Minibinder design against a Mesorhizobium cupin domain protein

The target was a cupin domain-containing protein from an unclassified Mesorhizobium, and the sequence used may be one domain of it. The site was a surface of β-strands and neighboring loops, approached by a helical minibinder of 90 residues. Every structure and binding outcome described here was computed, and nothing was measured.

Target sequence: MNLRKTAQTIRSNGATLWKTPQGSEAKLVASTSGRTMFEMWSWTIAPGDVHWSDAHSRGARELVSVLRGSLKVTVGSETMILQAGEAARLLTDQPHSYAAADDHAVAFSMAVLERSEET

Starting binder: GLSNKEKAEKIKEVLEELVKKVKELRKREGKKVSKETLQSLELILDIFKEVDNLDEISDDIFEMIVNRLRFSQNPYIKEAYKKIEEIVKQ

A model of the two together, with the target as the first chain:
Amino acid sequence: MNLRKTAQTIRSNGATLWKTPQGSEAKLVASTSGRTMFEMWSWTIAPGDVHWSDAHSRGARELVSVLRGSLKVTVGSETMILQAGEAARLLTDQPHSYAAADDHAVAFSMAVLERSEET
Amino acid sequence: GLSNKEKAEKIKEVLEELVKKVKELRKREGKKVSKETLQSLELILDIFKEVDNLDEISDDIFEMIVNRLRFSQNPYIKEAYKKIEEIVKQ
């Protein structure tokens, strides 16, 4: 039996779409459908691991909020270090990366907004 | 039209072909598609390898996965999305 498609609230189980032997993972925890993609992600990155992300669609934006550890974010040529409790907006229609900023794992939440280029 | 078992089988085939194509692209063209994108596609394929029909995948997970493919900037991934969309409609 499928989950209730027409319900006003639907619990999501999520799907892990990146992981490493060191214990890093990125989990897509919830998403909307339609012309606008609005996603929530849960990330853990082990020290020494880096996630290299391809550029998203034109005008794509991401919000990150660090829950534990320290996050190193690179977007284009800019690098930012975020501590636990800090947040940032990223213009991710260019190549970007996420990594732990020190020798401890980092955990962060991420929201992604993209729009279809086709109408 | 197609049963949910037939749809799952055809979607798995599309994803297998996509993964093979992306592996070829990475070998031929270097970093045009990131290693992380390939791993994501492999994990998506694994989800379909674990089921016999689409009823075994929740609608919310299925829609999340398909949206990831839909918004990709890679033309081969976009082509795979269109094939999956057509399969679902049958």

In the starting model, the binder's second helix lay against target Leu17, Trp18, His51 and Trp52, while binder Ser34 and Thr37 hydrogen-bonded to target Asp54. The third helix ran from target Ile10 across Leu28, Glu39 and Trp41 to Met37 and Glu114. All mutations were in the binder. Each design was made from, and compared with, the best design so far, called the parent.

Design 1. Mutating arginine 68 to lysine left the ranking about the same. In the third helix, Arg68 had formed a salt bridge with target Glu39 and rested against Leu28 and Trp41. Lysine kept the bridge and the Trp41 contact but lost Leu28, and binder Asp60 slipped off target Ile10. The shared positive charge probably made the exchange tolerable. The starting binder remained the parent.

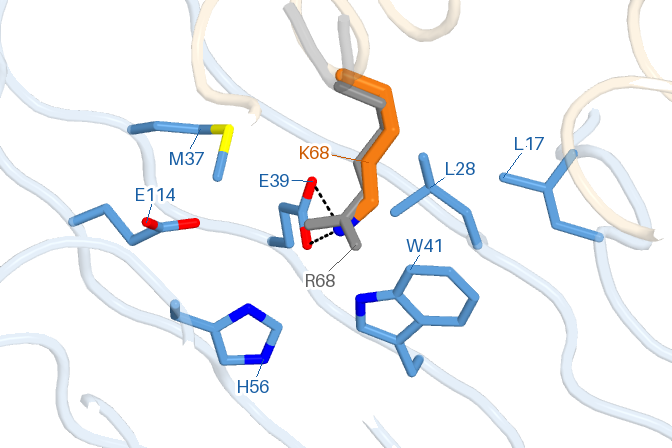
Arginine 68 to lysine near target Leu28, Glu39 and Trp41, with the old side chain gray, the new one orange and target residues blue. The close-ups each come from a single predicted structure, whose polar contacts are dashed; the text goes by what most predictions agree on, which may be fewer bonds.

Design 2. Valine 33 to lysine and aspartate 60 to isoleucine together made no appreciable difference to the modelled interface. Loop residue Val33 had grazed target Asp54, whereas lysine found no lasting partner. In the third helix, Ile60 kept the contact with target Ile10 and added Ser12, but binder Ser34 and Thr37 lost their hydrogen bonds to Asp54. Gains and losses may have cancelled, and neither mutation was kept.

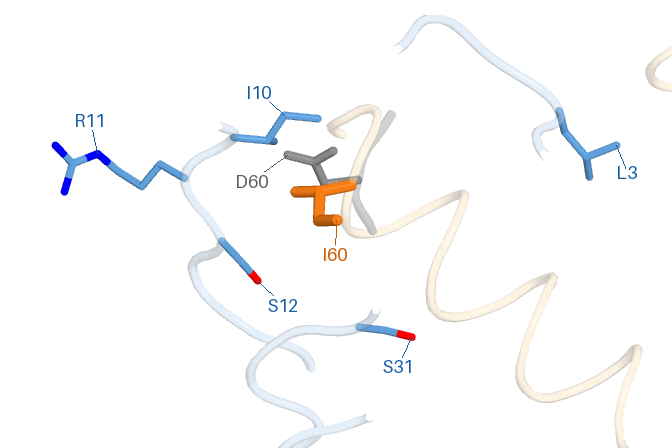
Aspartate 60 to isoleucine, with target Ile10, Arg11 and Ser12.

Design 3. With isoleucine 47 to valine and glutamine 73 to arginine, the design ranked level with the parent. The smaller valine gave up a marginal contact between the second helix and target Ala15. Loop residue Gln73 had touched only target Ser57; the longer arginine also reached Ala55 and His56, hydrogen-bonding to the His56 backbone. Binder Arg68 gained target Leu17, and Asp60 lost Ile10. The added contacts brought no net benefit, so the parent stayed.

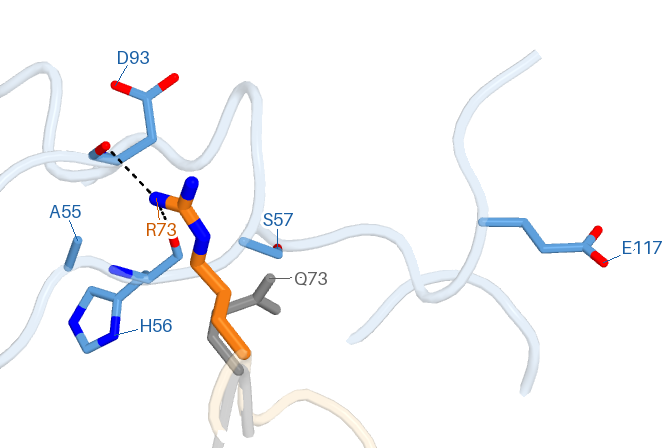
Glutamine 73 to arginine, with target Ala55, His56 and Ser57.

Design 4. Isoleucine 61 to lysine improved the modelled interface. This third-helix position only skimmed the target, at Asn13 and Gly14 before and at Gly14 and Ala15 afterward. Elsewhere, binder Asp60 gained a hydrogen bond to target Ser12, Arg68 reached Leu17 and Tyr81 reached Met1, while Met64 lost Ser31. A flexible, charged side chain may have suited this edge better than a branched hydrophobic one, letting the helix settle differently. This design became the parent.

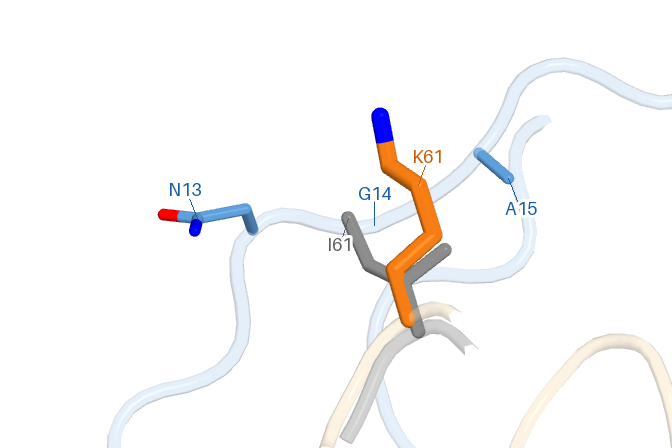
Isoleucine 61 to lysine, with target Asn13, Gly14 and Ala15.

Design 5. Glycine 1 to methionine, combined with glutamine 73 to alanine, made the modelled interaction stronger. The binder's first residue had no stable target contact in either form. Gln73 had been lying against target His56 and Ser57, which alanine merely brushed. Nearby, binder Asn67 gained a hydrogen bond to target Ser33 and Phe71 spread onto Ser33 and Thr36, although Asp60 nestled less closely against Ser12. Trimming residue 73 may have helped seat the end of the third helix, but the two mutations were never separated. Both were carried into the new parent.

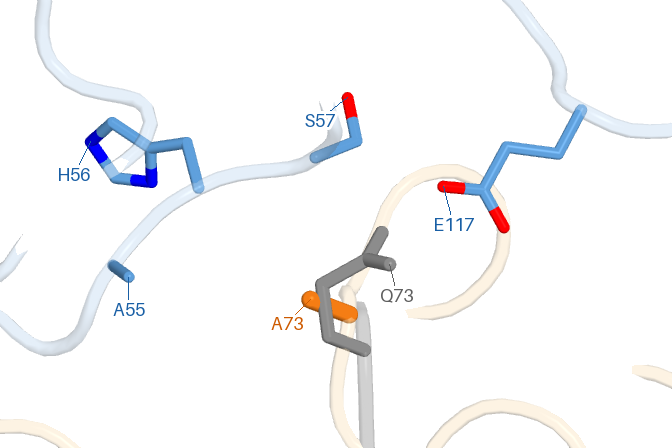
Glutamine 73 to alanine, with target Ala55, His56 and Ser57.

Design 6. Glutamate 36 to histidine was computed to be strongly unfavorable. From the second helix, Glu36 had lain against target Trp18, His51 and Trp52 and hydrogen-bonded to the Trp52 backbone. Histidine preserved all of this and added a hydrogen bond to Trp18, and the only loss was binder Phe71's contact with target Thr36. The contacts did not explain so large a drop; glutamate's charge or flexibility may have mattered. The mutation was discarded.

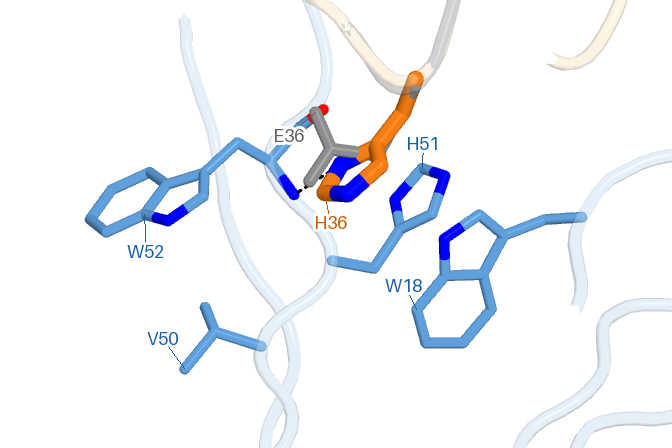
Glutamate 36 to histidine, with target Trp18, His51 and Trp52.

Design 7. Aspartate 60 to glutamate, paired with arginine 68 to lysine, left the modelled interaction about as strong as before. Glu60 kept the contact with target Ile10 and the hydrogen bond to Ser12, and sat closer against Ser12. Lys68 reproduced arginine's contacts with target Leu17, Leu28 and Trp41 and its salt bridge with Glu39. Binder Ser40 gained a hydrogen bond to the target Leu17 backbone. Both mutations conserved charge, and neither was adopted.

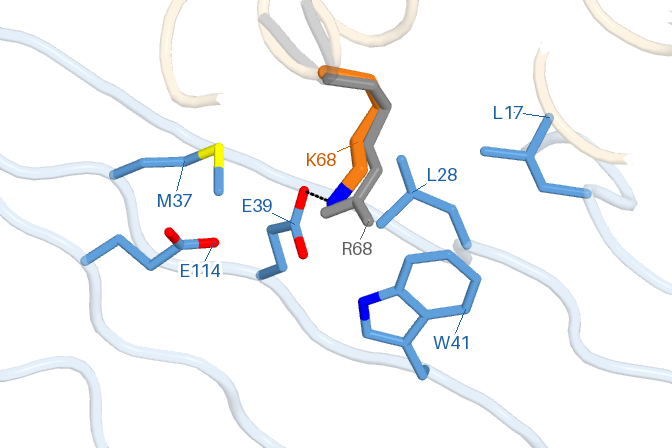
Arginine 68 to lysine, with target Leu17, Leu28, Glu39 and Trp41.

Design 8. Arginine 68 to lysine, made alone on the current parent, ranked neither higher nor lower. The salt bridge with target Glu39, the surrounding contacts and the added bond from binder Ser40 matched design 7. The position appeared to accept either long, positive side chain, with its carbon stretch along the nonpolar residues and its tip at the acid. Arg68 was retained.

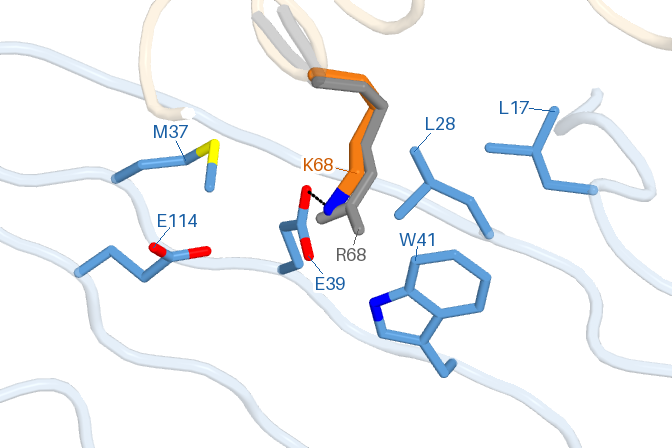
Arginine 68 to lysine as a single mutation, with target Leu17, Leu28, Glu39 and Trp41.

Design 9. After leucine 41 to isoleucine, the binder was about as likely to bind, by the model. Although it belonged to the second helix, the position made no persistent target contact with either side chain. Exchanging similar hydrophobic residues away from the interface evidently changed little, and the parent stayed.

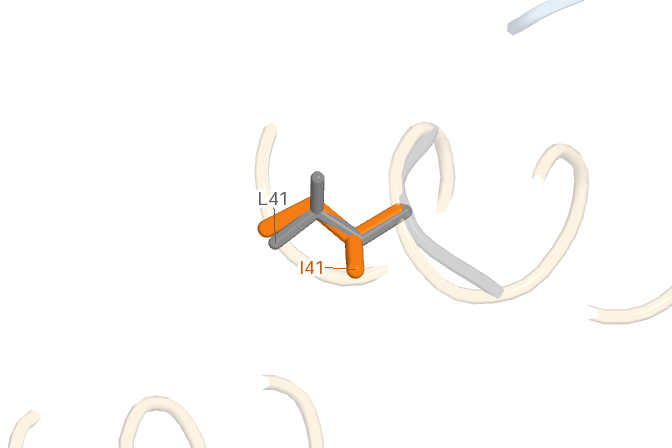
Leucine 41 to isoleucine, with no target residue close enough to be drawn.

Design 10. Serine 58 to proline and aspartate 60 to glutamate were computed to be neutral as a pair. Loop residue Ser58 had been clear of the target, whereas proline met target Asn13. Glu60 kept its Ile10 and Ser12 interactions and added a hydrogen bond to the Asn13 backbone. Binder Glu63 and Glu85 also reached target Leu3 and Met1, respectively. These peripheral contacts apparently added little, and the pair was not kept.

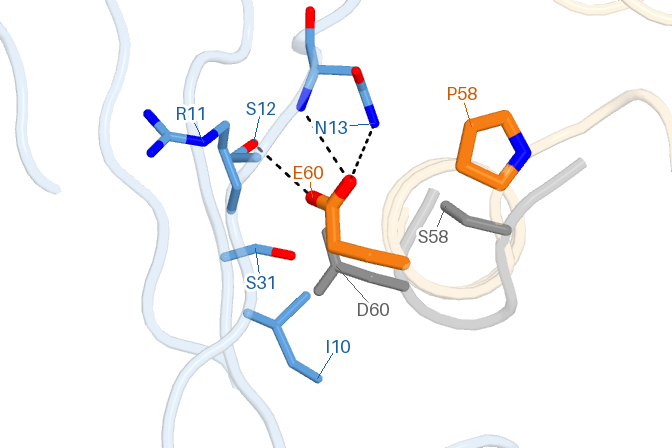
Aspartate 60 to glutamate and serine 58 to proline, with target Ile10, Ser12 and Asn13.

Design 11. Lysine 32 to proline with aspartate 60 to glutamate left the ranking essentially unchanged. Loop position 32 only glanced off target Asp54 with either residue, so there was no lysine salt bridge to lose. Glu60 again contacted target Ile10 and hydrogen-bonded to Ser12, and binder Asp59 picked up target Arg4. The parent was retained.

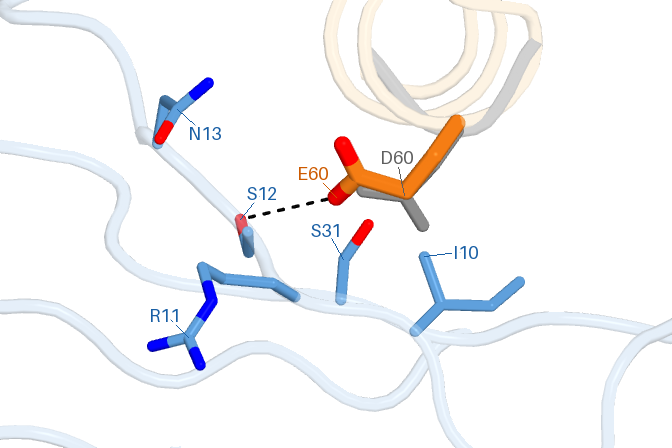
Aspartate 60 to glutamate, with target Ile10, Arg11 and Ser12.

Design 12. Aspartate 60 to glutamate by itself neither improved nor worsened the modelled interface. The extra methylene added some contact with target Ser12, while the hydrogen bond to it and the Ile10 contact persisted. This loop seemed able to accommodate either acid, and Asp60 stayed.

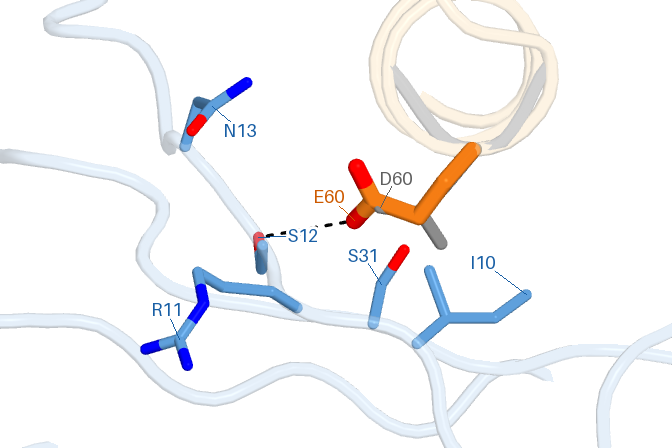
Aspartate 60 to glutamate as a single mutation, with target Ile10, Ser12 and Asn13.

Design 13. Glutamate 36 to phenylalanine plus methionine 64 to phenylalanine made the binder far less likely to bind, by the model. The complex could not be predicted reliably, so no new contacts could be assigned. In the parent, Glu36 had engaged target Trp18, His51 and Trp52, and Met64 had lain on Leu28 and Ala30 from the third helix. A rigid ring might have fitted poorly at either place, though design 6 cast suspicion on position 36. Both mutations were dropped.

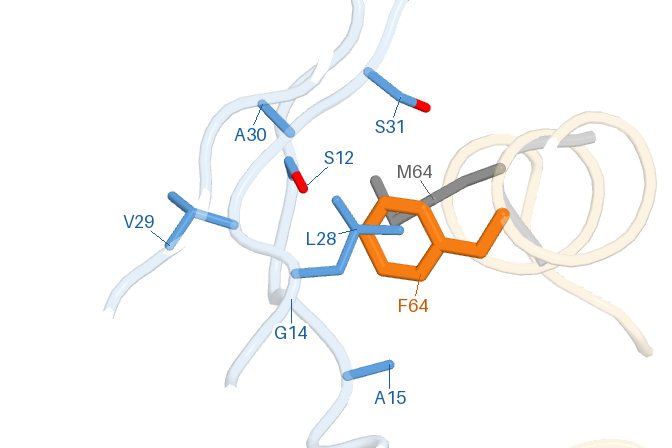
Methionine 64 to phenylalanine, with target Leu28, Ala30 and Ser31.

Design 14. Glutamate 36 to aspartate weakened the modelled interaction. The shorter acid still touched target Trp18 and His51 and hydrogen-bonded to the Trp52 backbone, and it added a bond to Trp18, but it no longer lay against Trp52. Binder Ser34 moved onto Trp52 and lost a hydrogen bond to Asp54. Binder Ser40 and Ile44 lost their packing with target Leu17, though Ser40 bonded to its backbone. Charge alone seemed insufficient without glutamate's reach, so Glu36 stayed.

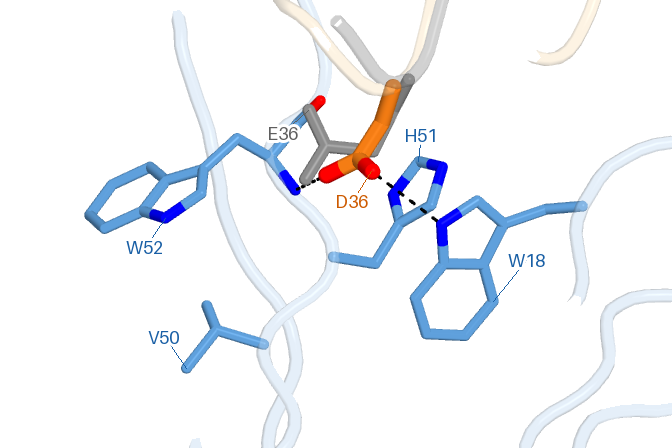
Glutamate 36 to aspartate, with target Trp18, His51 and Trp52.

Design 15. With serine 34 to aspartate and phenylalanine 62 to methionine, the modelled interface deteriorated sharply. Loop residue Ser34 had hydrogen-bonded to target Asp54 and the Trp52 backbone. Aspartate lost these bonds and put a negative charge beside Asp54, which also lost its bond from binder Thr37. In the third helix, Met62 gave up phenylalanine's contact with target Leu3. Binder Asn67 and Phe71 left target Ser33, and scattered new contacts did not compensate. Charge repulsion was a plausible cause, but neither mutation was tested alone. The pair was rejected.

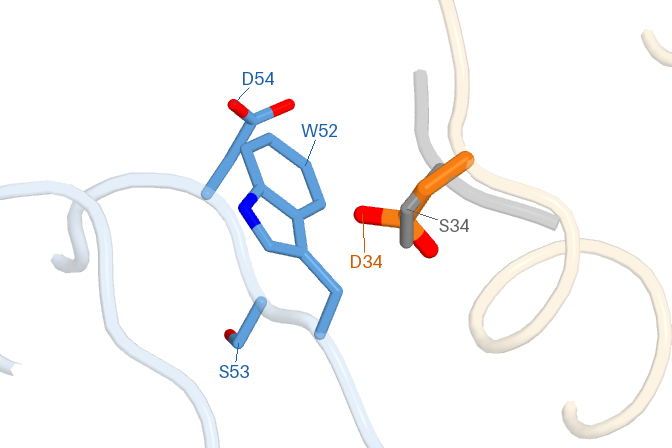
Serine 34 to aspartate, with target Trp52, Ser53 and Asp54.

Design 16. Glutamate 36 to isoleucine ranked far lower than the parent. Isoleucine still touched target Trp18 and His51, but its hydrocarbon side chain could not hydrogen-bond, and Trp52 was lost altogether. Binder Thr37 lost its bond to target Asp54, Ser40 its contact with Leu17, and Lys61 a bond to the Gly14 backbone, while Asn67 gained one to the Thr32 backbone. Taken together, the variants suggested that position 36 needed both length and an acidic tip. The parent was unchanged.

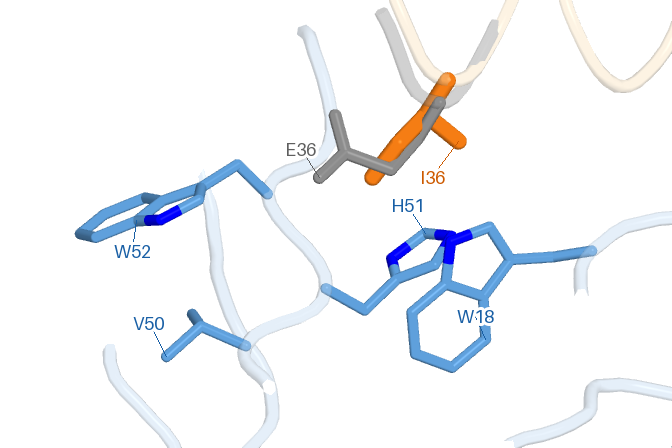
Glutamate 36 to isoleucine, with target Trp18, His51 and Trp52.

Design 17. Phenylalanine 71 to tyrosine together with tyrosine 81 to glutamine was computed to be highly unfavorable, and the binder could not be placed with confidence. Phe71, in the third helix, had been surrounded by target Ser33, Thr36, Met37, Glu114, Arg115 and Ser116. Tyr81, in the fourth, had no steady partner on the target in this parent. An added hydroxyl may have crowded the Phe71 site, or losing Tyr81 may have disturbed the binder's own fold. Neither mutation was kept.

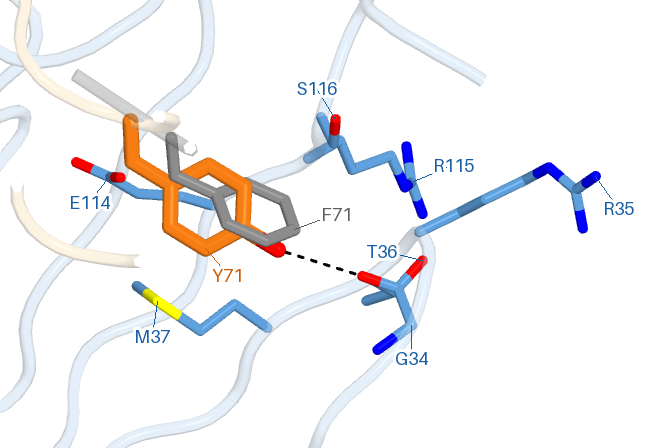
Phenylalanine 71 to tyrosine, with target Thr36, Met37, Glu114, Arg115 and Ser116.

Design 18. Aspartate 59 to glutamate ranked about even with the parent. Both acids rested against target Leu3 from the start of the third helix, and the extra length found no new partner. Asp59 was retained.

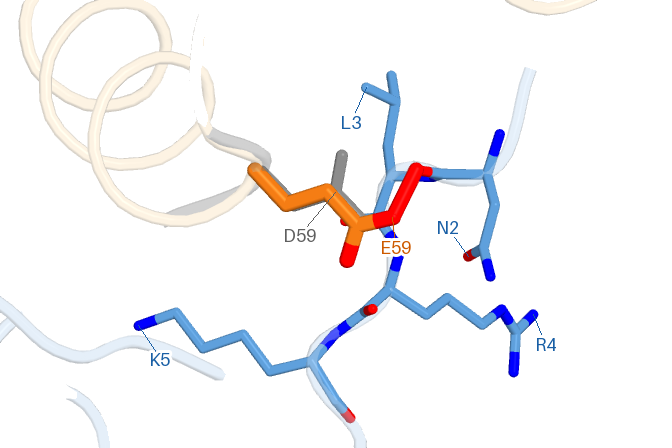
Aspartate 59 to glutamate, with target Leu3, Arg4 and Lys5.

The best design overall was design 5, carrying glycine 1 to methionine, isoleucine 61 to lysine and glutamine 73 to alanine. It ranked far higher than the starting binder, and its interface was predicted with confidence.

Final binder: MLSNKEKAEKIKEVLEELVKKVKELRKREGKKVSKETLQSLELILDIFKEVDNLDEISDDKFEMIVNRLRFSANPYIKEAYKKIEEIVKQ

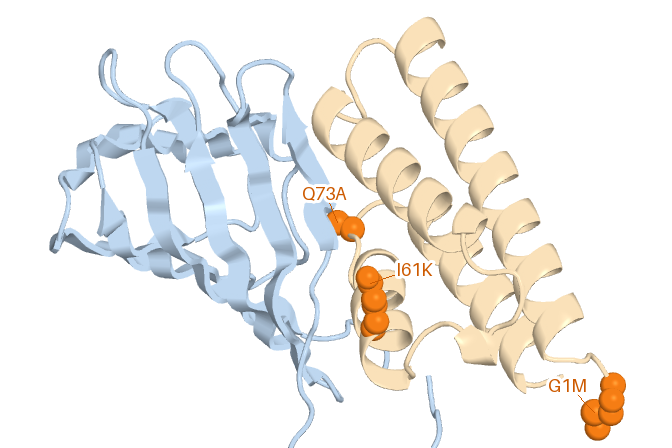
The final complex, with the target pale blue, the binder pale orange and side chains that differ from the start as orange spheres.

Against this target, the predictions most clearly favored glutamate at binder position 36, beside target Trp18, His51 and Trp52; shorter, branched and ring-bearing replacements all ranked lower. The best model also used small hydroxyl side chains at binder positions 34 and 37 for target Asp54, and hydrophobic Leu43 and Ile44 over target Leu17. Along the third helix, it placed binder Phe62 on target Leu3, Met64 on Leu28 and Ala30, and Phe71 between Met37 and Arg115. Either arginine or lysine at binder position 68 served target Glu39, and either acid suited positions 59 and 60.

At the edges, the predictions favored lysine over isoleucine at binder position 61 and, less certainly, a small residue at 73, while extra peripheral contacts alone offered little. They argued against replacing Glu36 and, on the evidence of paired mutations only, against an acid at position 34 facing target Asp54 or a tyrosine in place of Phe71.